Tuning a minibinder against a CSD domain-containing protein

The target is a CSD domain-containing protein from Bacillota.

Target sequence: MRGIVKFYSLVKGAGVIVADDHKEYPFKMADIVGVGLRRLSENQAVEFTPKELKATQVVAMGENA

Starting minibinder sequence: QSLKKRLAKRALLRSIKKSKKIAKKYAKLAKGSVKAELTQFTKVLSMTKIWLNAMEDGSEDAMSADNMIVYKKVRQEMLNDLINMYKASQ

Modelled complex:
Amino acid sequence: MRGIVKFYSLVKGAGVIVADDHKEYPFKMADIVGVGLRRLSENQAVEFTPKELKATQVVAMGENA
Amino acid sequence: QSLKKRLAKRALLRSIKKSKKIAKKYAKLAKGSVKAELTQFTKVLSMTKIWLNAMEDGSEDAMSADNMIVYKKVRQEMLNDLINMYKASQ
């Protein structure tokens, strides 16, 4: 499923994605797939696997900030 | 019971303190983008310490003990990744 990062906090390790189905999916830093700082920018396009009203396997689409 | 949560929080705060010391050491040695990433990580760790110490049980932002354990592990992975980036840049 695809969506856009509504917000994400490196400090709190939590964020929310607004998906293409127009629903909000909360996620944690641990759900981000990546190396280095697990950083996502506001409005970053992502792909993710919805599970139990949460986002998992969150992958940044295109160039990471 | 809150004992599990307090122990997990104490372990996370100790891990943050240790990781911050290590990140600062490498940030002084690093240059360019790797230095910027290590410096940002150090600032994030400082803010996380403040946030954890101000966090109230039962608040909207409160972490479970299990979430604190995972949070600690992920931040240790991030530090290791940044150290490897530093080593590759030498």
């Amino acid at each position: 499923m695809r969506g856009i990062v509504k917000f994400y906090s490196l400090v709190k390790g939590a964020g929310v994605i607004v998906a293409d189905d127009h629903k909000e999916y909360p996620f944690k830093m641990a759900d981000i797939v990546g190396v280095g700082l697990r950083r996502l920018s506001e409005n970053q396009a992502v792909e993710f696997t919805p599970k139990e009203l949460k986002a998992t396997q969150v992958v940044a689409m295109g160039e990471n900030a | 019971q809150s004992l599990k949560k307090r122990l997990a929080k104490r372990a996370l705060l100790r891990s943050i303190k240790k990781s911050k010391k290590i990140a600062k050491k490498y940030a002084k040695l690093a240059k360019g983008s790797v230095k910027a990433e290590l410096t940002q990580f150090t600032k994030v760790l400082s803010m996380t310490k403040i946030w954890l110490n101000a966090m109230e049980d039962g608040s909207e932002d409160a972490m479970s003990a299990d979430n604190m354990i995972v949070y600690k592990k992920v931040r240790q992975e991030m530090l290791n990744d940044l150290i490897n980036m530093y080593k590759a840049s030498q």

Every structure and binding outcome here is computed, not measured in an experiment.

The first step is Gln40→Met in the binder's second helix, and the modelled interface is about as stable as before. Gln40 rests against target Leu37 and hydrogen-bonds to target Arg39, while methionine keeps only the Leu37 contact. Nearby, binder Trp51 gains a contact with target Val11, and binder Thr48 loses its hydrogen bond to that residue's backbone. The starting design remains the best design so far.

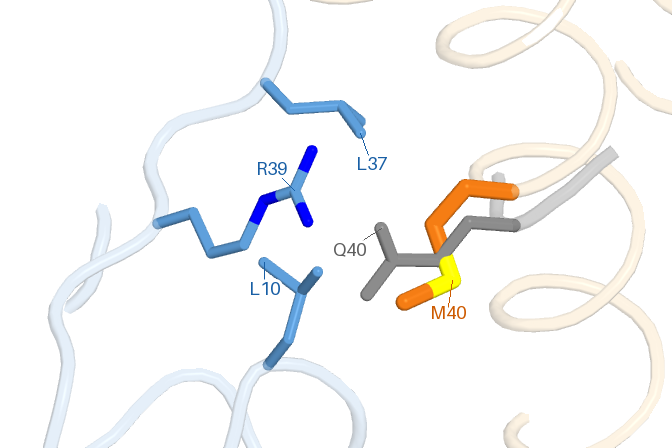
Gln40→Met beside target Leu10, Leu37 and Arg39, with the old side chain gray, the new one orange and target residues blue. Each close-up shows one of several predicted models, with close polar atoms joined by dashes; a bond that most other predictions lack is treated as absent in the text.

Against the best design so far, Arg75→Phe in the third helix is predicted to make a far poorer binder. Arg75 hydrogen-bonds to the backbone of target Leu10 and Val11 and lies against target Met29. Phenylalanine has no hydrogen-bond donor to offer that loop, which may be why the variant has no reliable bound structure. Arginine stays.

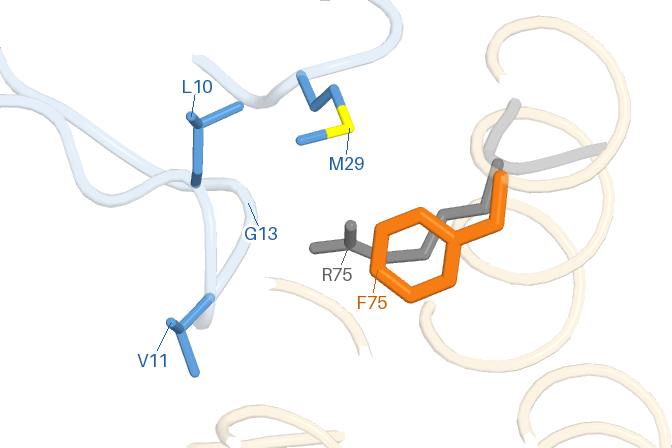
Arg75→Phe laid onto the earlier design's pose, with target Leu10, Val11, Gly13 and Met29.

With Phe41→Trp in the second helix, predicted affinity roughly holds. Either ring sits against target Leu37, so the larger one seems to add little. Small contacts appear elsewhere, including binder Glu37 with target Leu37, while binder Thr48 again loses its hydrogen bond. The mutation is not kept.

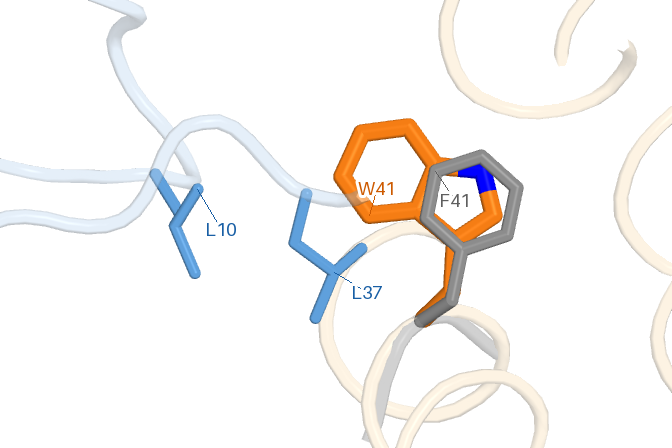
Phe41→Trp with target Leu10 and Leu37.

Trp51→Gly, further along that helix, is expected to weaken the complex greatly. The tryptophan lies against target Lys12, whose long side chain suits a broad aromatic face. With glycine, the binder cannot be placed on the target with confidence. Losing that surface is a likely cause, and glycine may also loosen the helix. Trp51 stays.

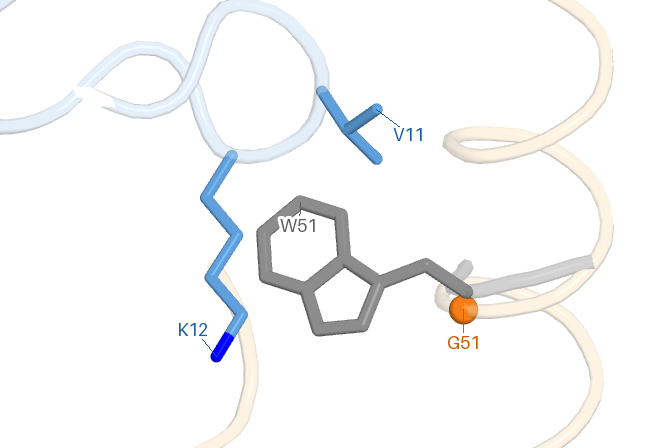
Trp51→Gly laid onto the earlier design's pose, with target Val11 and Lys12.

Predicted binding under Asp81→Leu, in the third helix, is severely impaired. Asp81 touches target Val35 and hydrogen-bonds to the backbone of target Gly36. Leucine cannot make that bond, and no dependable arrangement of the complex emerges. This stretch of target backbone appears to want a polar partner, and aspartate is retained.

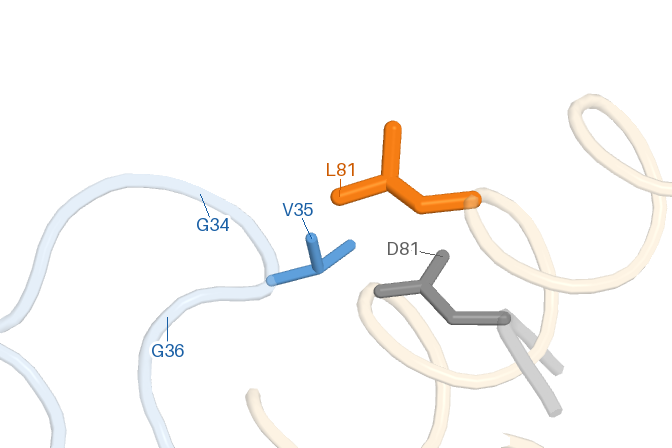
Asp81→Leu with target Gly34, Val35 and Gly36.

What Leu82→Ile, one position along, does to computed binding is leave it much as it is. Leucine only grazes target Leu37, whereas isoleucine settles against it. Binder Trp51 also reaches target Val11, and the hydrogen bond from binder Thr48 drops out. The closer fit brings no net benefit, so leucine remains.

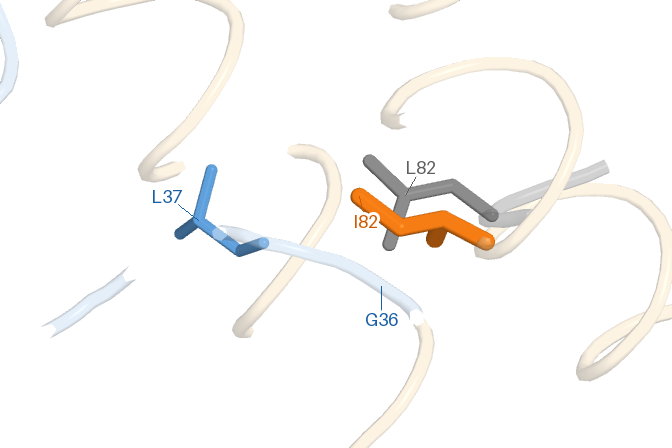
Leu82→Ile with target Gly36 and Leu37.

After Glu37→Asp in the binder's second helix, the modelled interface is more stable. Both acids form a salt bridge with target Arg39, but aspartate, shorter by one carbon, also nestles against target Leu37. The shorter side chain plausibly allows a snugger fit while preserving the charge pair. Binder Thr48 loses its hydrogen bond here too, which suggests that bond is dispensable. This becomes the best design so far, and Asp37 is carried forward.

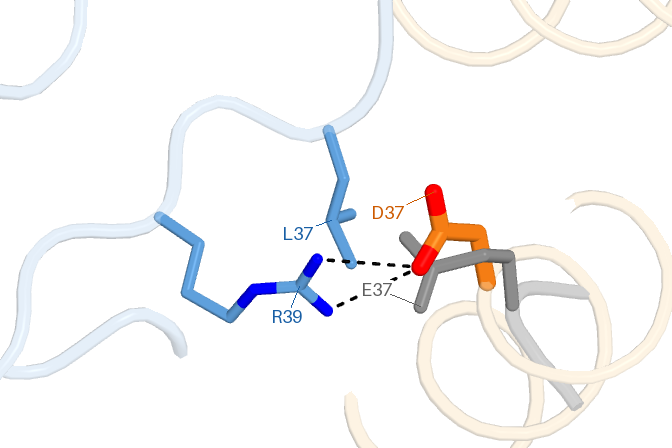
Binder Glu37→Asp with target Leu37 and Arg39.

Compared with that design, Met47→Glu in the second helix is predicted to leave binding essentially unchanged. Methionine leans on target Val11, and glutamate does the same, presumably through the carbon stem of its side chain. The new charge finds no partner on the target, and the mutation is set aside.

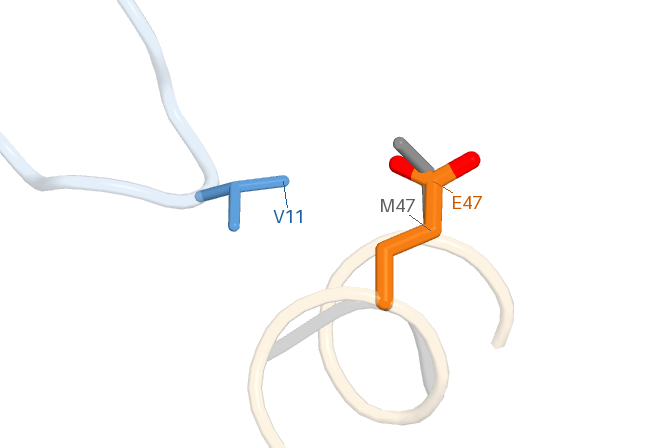
Met47→Glu with target Val11.

As a result of Arg75→Tyr, predicted affinity falls sharply. The variant yields no trustworthy bound structure, so its contacts cannot be read. Tyrosine does carry a hydrogen-bonding hydroxyl, but on a rigid ring it probably cannot mimic the way arginine's flexible side chain reaches the backbone of target Leu10 and Val11. Arg75 is kept.

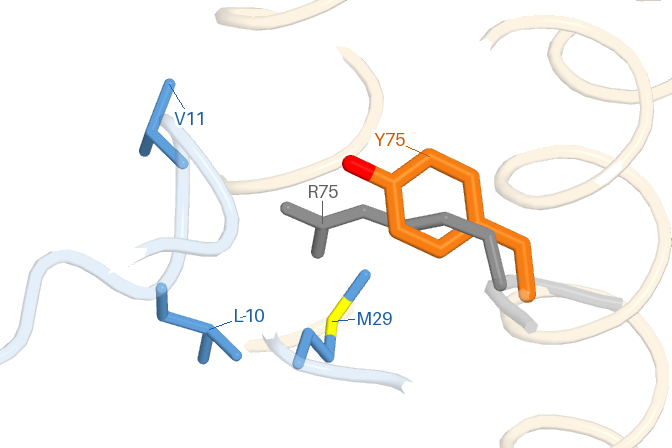
Arg75→Tyr with target Leu10, Val11 and Met29.

The next step, Val74→Glu in the third helix, is expected to weaken the complex. Valine fits against target Met29, Ala30 and Arg38, while glutamate touches only Met29. An acid near target Arg38 might seem attractive, yet no new salt bridge forms. Instead, that arginine loses its salt bridge with binder Glu77 and its contact with binder Met78. A compact nonpolar side chain seems to support this patch better, and valine stays.

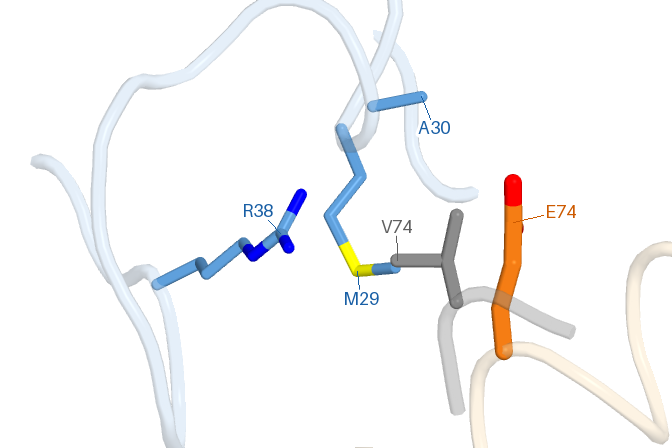
Val74→Glu with target Met29, Ala30 and Arg38.

Computed binding under Met85→Trp, near the end of the third helix, is strongly impaired. Both side chains touch target Val35 and Gly36, but contacts change across the interface. Binder Gln40 loses its hydrogen bond to target Arg39, and binder Val44 and Val74 part from target Val11 and Met29, respectively. New contacts, including a salt bridge from binder Asp81 to target Arg38, do not compensate. The bulky ring may push the whole binder into a less favorable position, and it is not adopted.

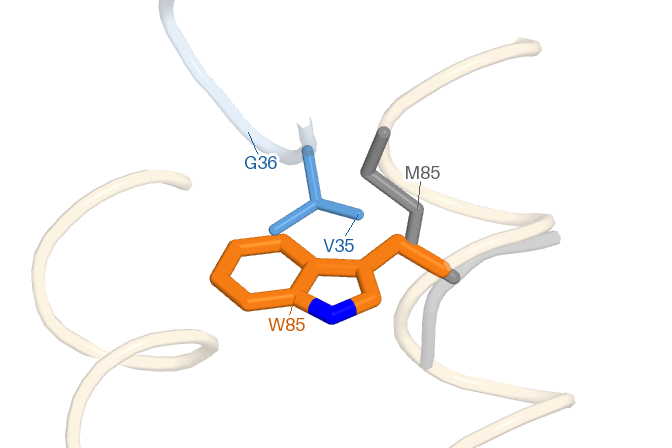
Met85→Trp with target Val35 and Gly36, the old binder laid onto the new pose.

What Thr48→Ala in the second helix does to predicted binding is strengthen it. In the best design so far, threonine only skims target Val11, and alanine does likewise, so the contacts do not explain the gain. Alanine does favor a helix more than threonine, which could help steady the binding surface. Ala48 joins Asp37 in the best design so far.

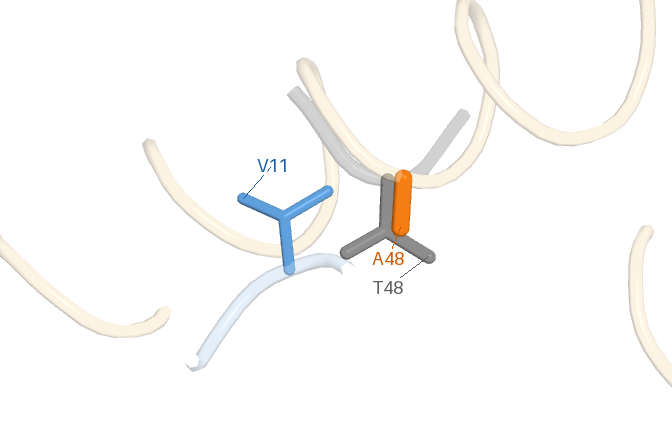
Thr48→Ala with target Val11.

The modelled interface after Met78→Gln, in the third helix, is more stable. Methionine spreads across target Met29, Gly36, Leu37 and Arg38. Glutamine covers less, keeping the Gly36 contact, but adds a hydrogen bond to the backbone of target Leu37. Meanwhile, binder Tyr71 reaches target Met29 and binder Val74 lets go of target Arg38. Pairing an amide with exposed loop backbone seems to be worth more than the nonpolar contact given up. Gln78 is carried forward with Asp37 and Ala48.

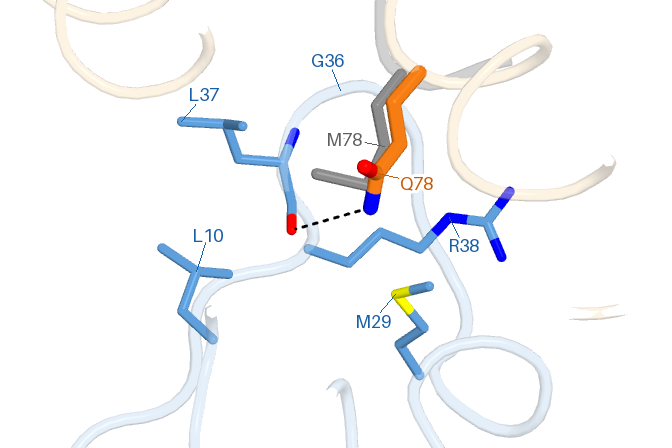
Met78→Gln with target Leu10, Met29, Gly36, Leu37 and Arg38.

Against this updated design, Arg75→Leu is predicted to make a poorer binder. Leucine cannot hydrogen-bond to the backbone of target Leu10 and Val11, and it scarcely reaches target Met29. Its neighbors shift as well: binder Tyr71 leaves target Lys12, and binder Gln78 moves its hydrogen bond from the backbone of target Leu37 to that of Arg38. Arg75 may therefore help position the residues around it, and it stays.

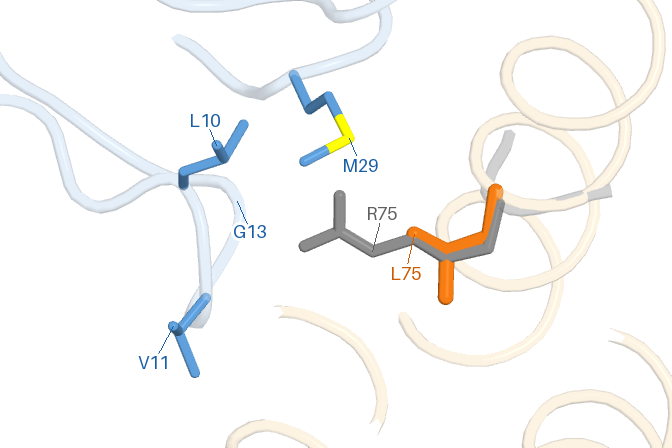
Arg75→Leu with target Leu10, Val11, Gly13 and Met29.

Following Met47→Phe, computed affinity holds about level. The ring rests on target Val11, as methionine does and as glutamate did earlier. Such different side chains faring alike suggests a tolerant position. Methionine is left in place.

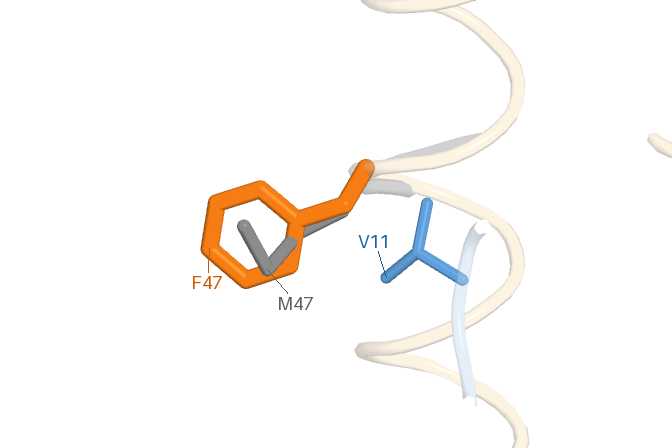
Met47→Phe with target Val11.

Asp81→Ser is expected to weaken the complex. Serine preserves the hydrogen bond to the backbone of target Gly36, but lacks aspartate's close fit against target Val35 and Gly36. Together with the leucine result, this suggests that the position needs both a polar group and enough reach to lie along the loop. Aspartate stays.

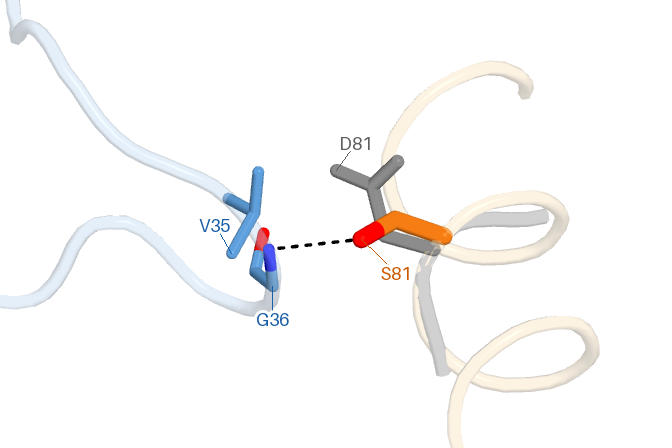
Asp81→Ser with target Val35 and Gly36.

Under Arg75→Trp, predicted binding is impaired. Tryptophan makes broad contact with target Leu10, Met29 and Leu37, but arginine's hydrogen bonds to the target backbone are gone. Binder Phe41 loses target Leu37, binder Tyr71 loses target Lys12, and binder Gln78 again switches its hydrogen bond to the backbone of target Arg38. Extra nonpolar surface apparently cannot replace arginine's polar grip, and the mutation is dropped.

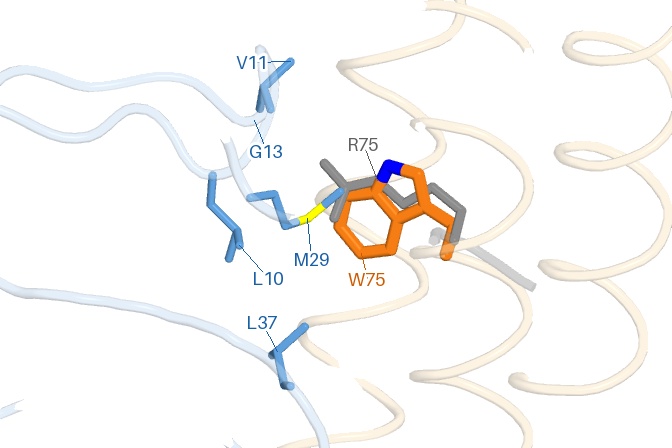
Arg75→Trp with target Leu10, Val11, Gly13, Met29 and Leu37.

The best design overall carries Glu37→Asp + Thr48→Ala + Met78→Gln. It is predicted to bind far better than the starting design, and its interface is modelled with confidence.

Final sequence: QSLKKRLAKRALLRSIKKSKKIAKKYAKLAKGSVKADLTQFTKVLSMAKIWLNAMEDGSEDAMSADNMIVYKKVRQEQLNDLINMYKASQ

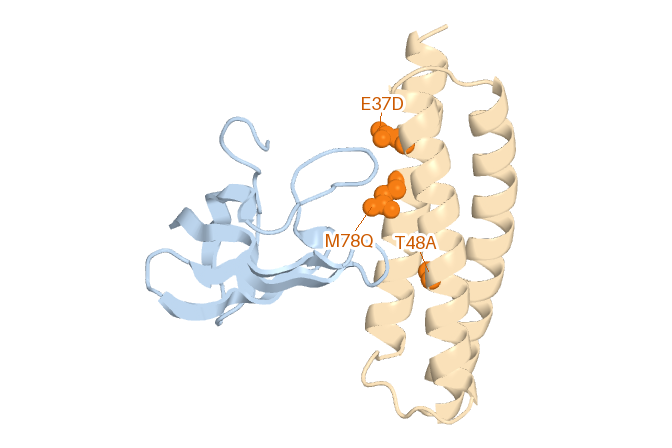
The whole final complex, with the target pale blue, the binder pale orange and the side chains that differ from the start as orange spheres.

The predictions favor a binder that offers hydrogen bonds to the backbone of the target's loops. Binder Arg75 serves target Leu10 and Val11, alongside binder Tyr71, and every replacement tried for that arginine lowers predicted binding. At the other loop, binder Gln78 and Asp81 pair with the backbone of target Leu37 and Gly36. Acids meet the target's arginines: a short aspartate at binder position 37 is preferred opposite Arg39, while binder Glu77 pairs with Arg38.

Around these polar contacts, the predictions favor keeping the binder's large aromatic Trp51 against target Lys12, its compact Val74 against target Met29 and Ala30, and its flexible Met85 against target Val35, with a small alanine at position 48. Binder positions 40, 41, 47 and 82 tolerate the mutations tried without benefiting from them. The changes to avoid in the binder are a ring or leucine at 75, glycine at 51, leucine or serine at 81, glutamate at 74 and the bulk of tryptophan at 85.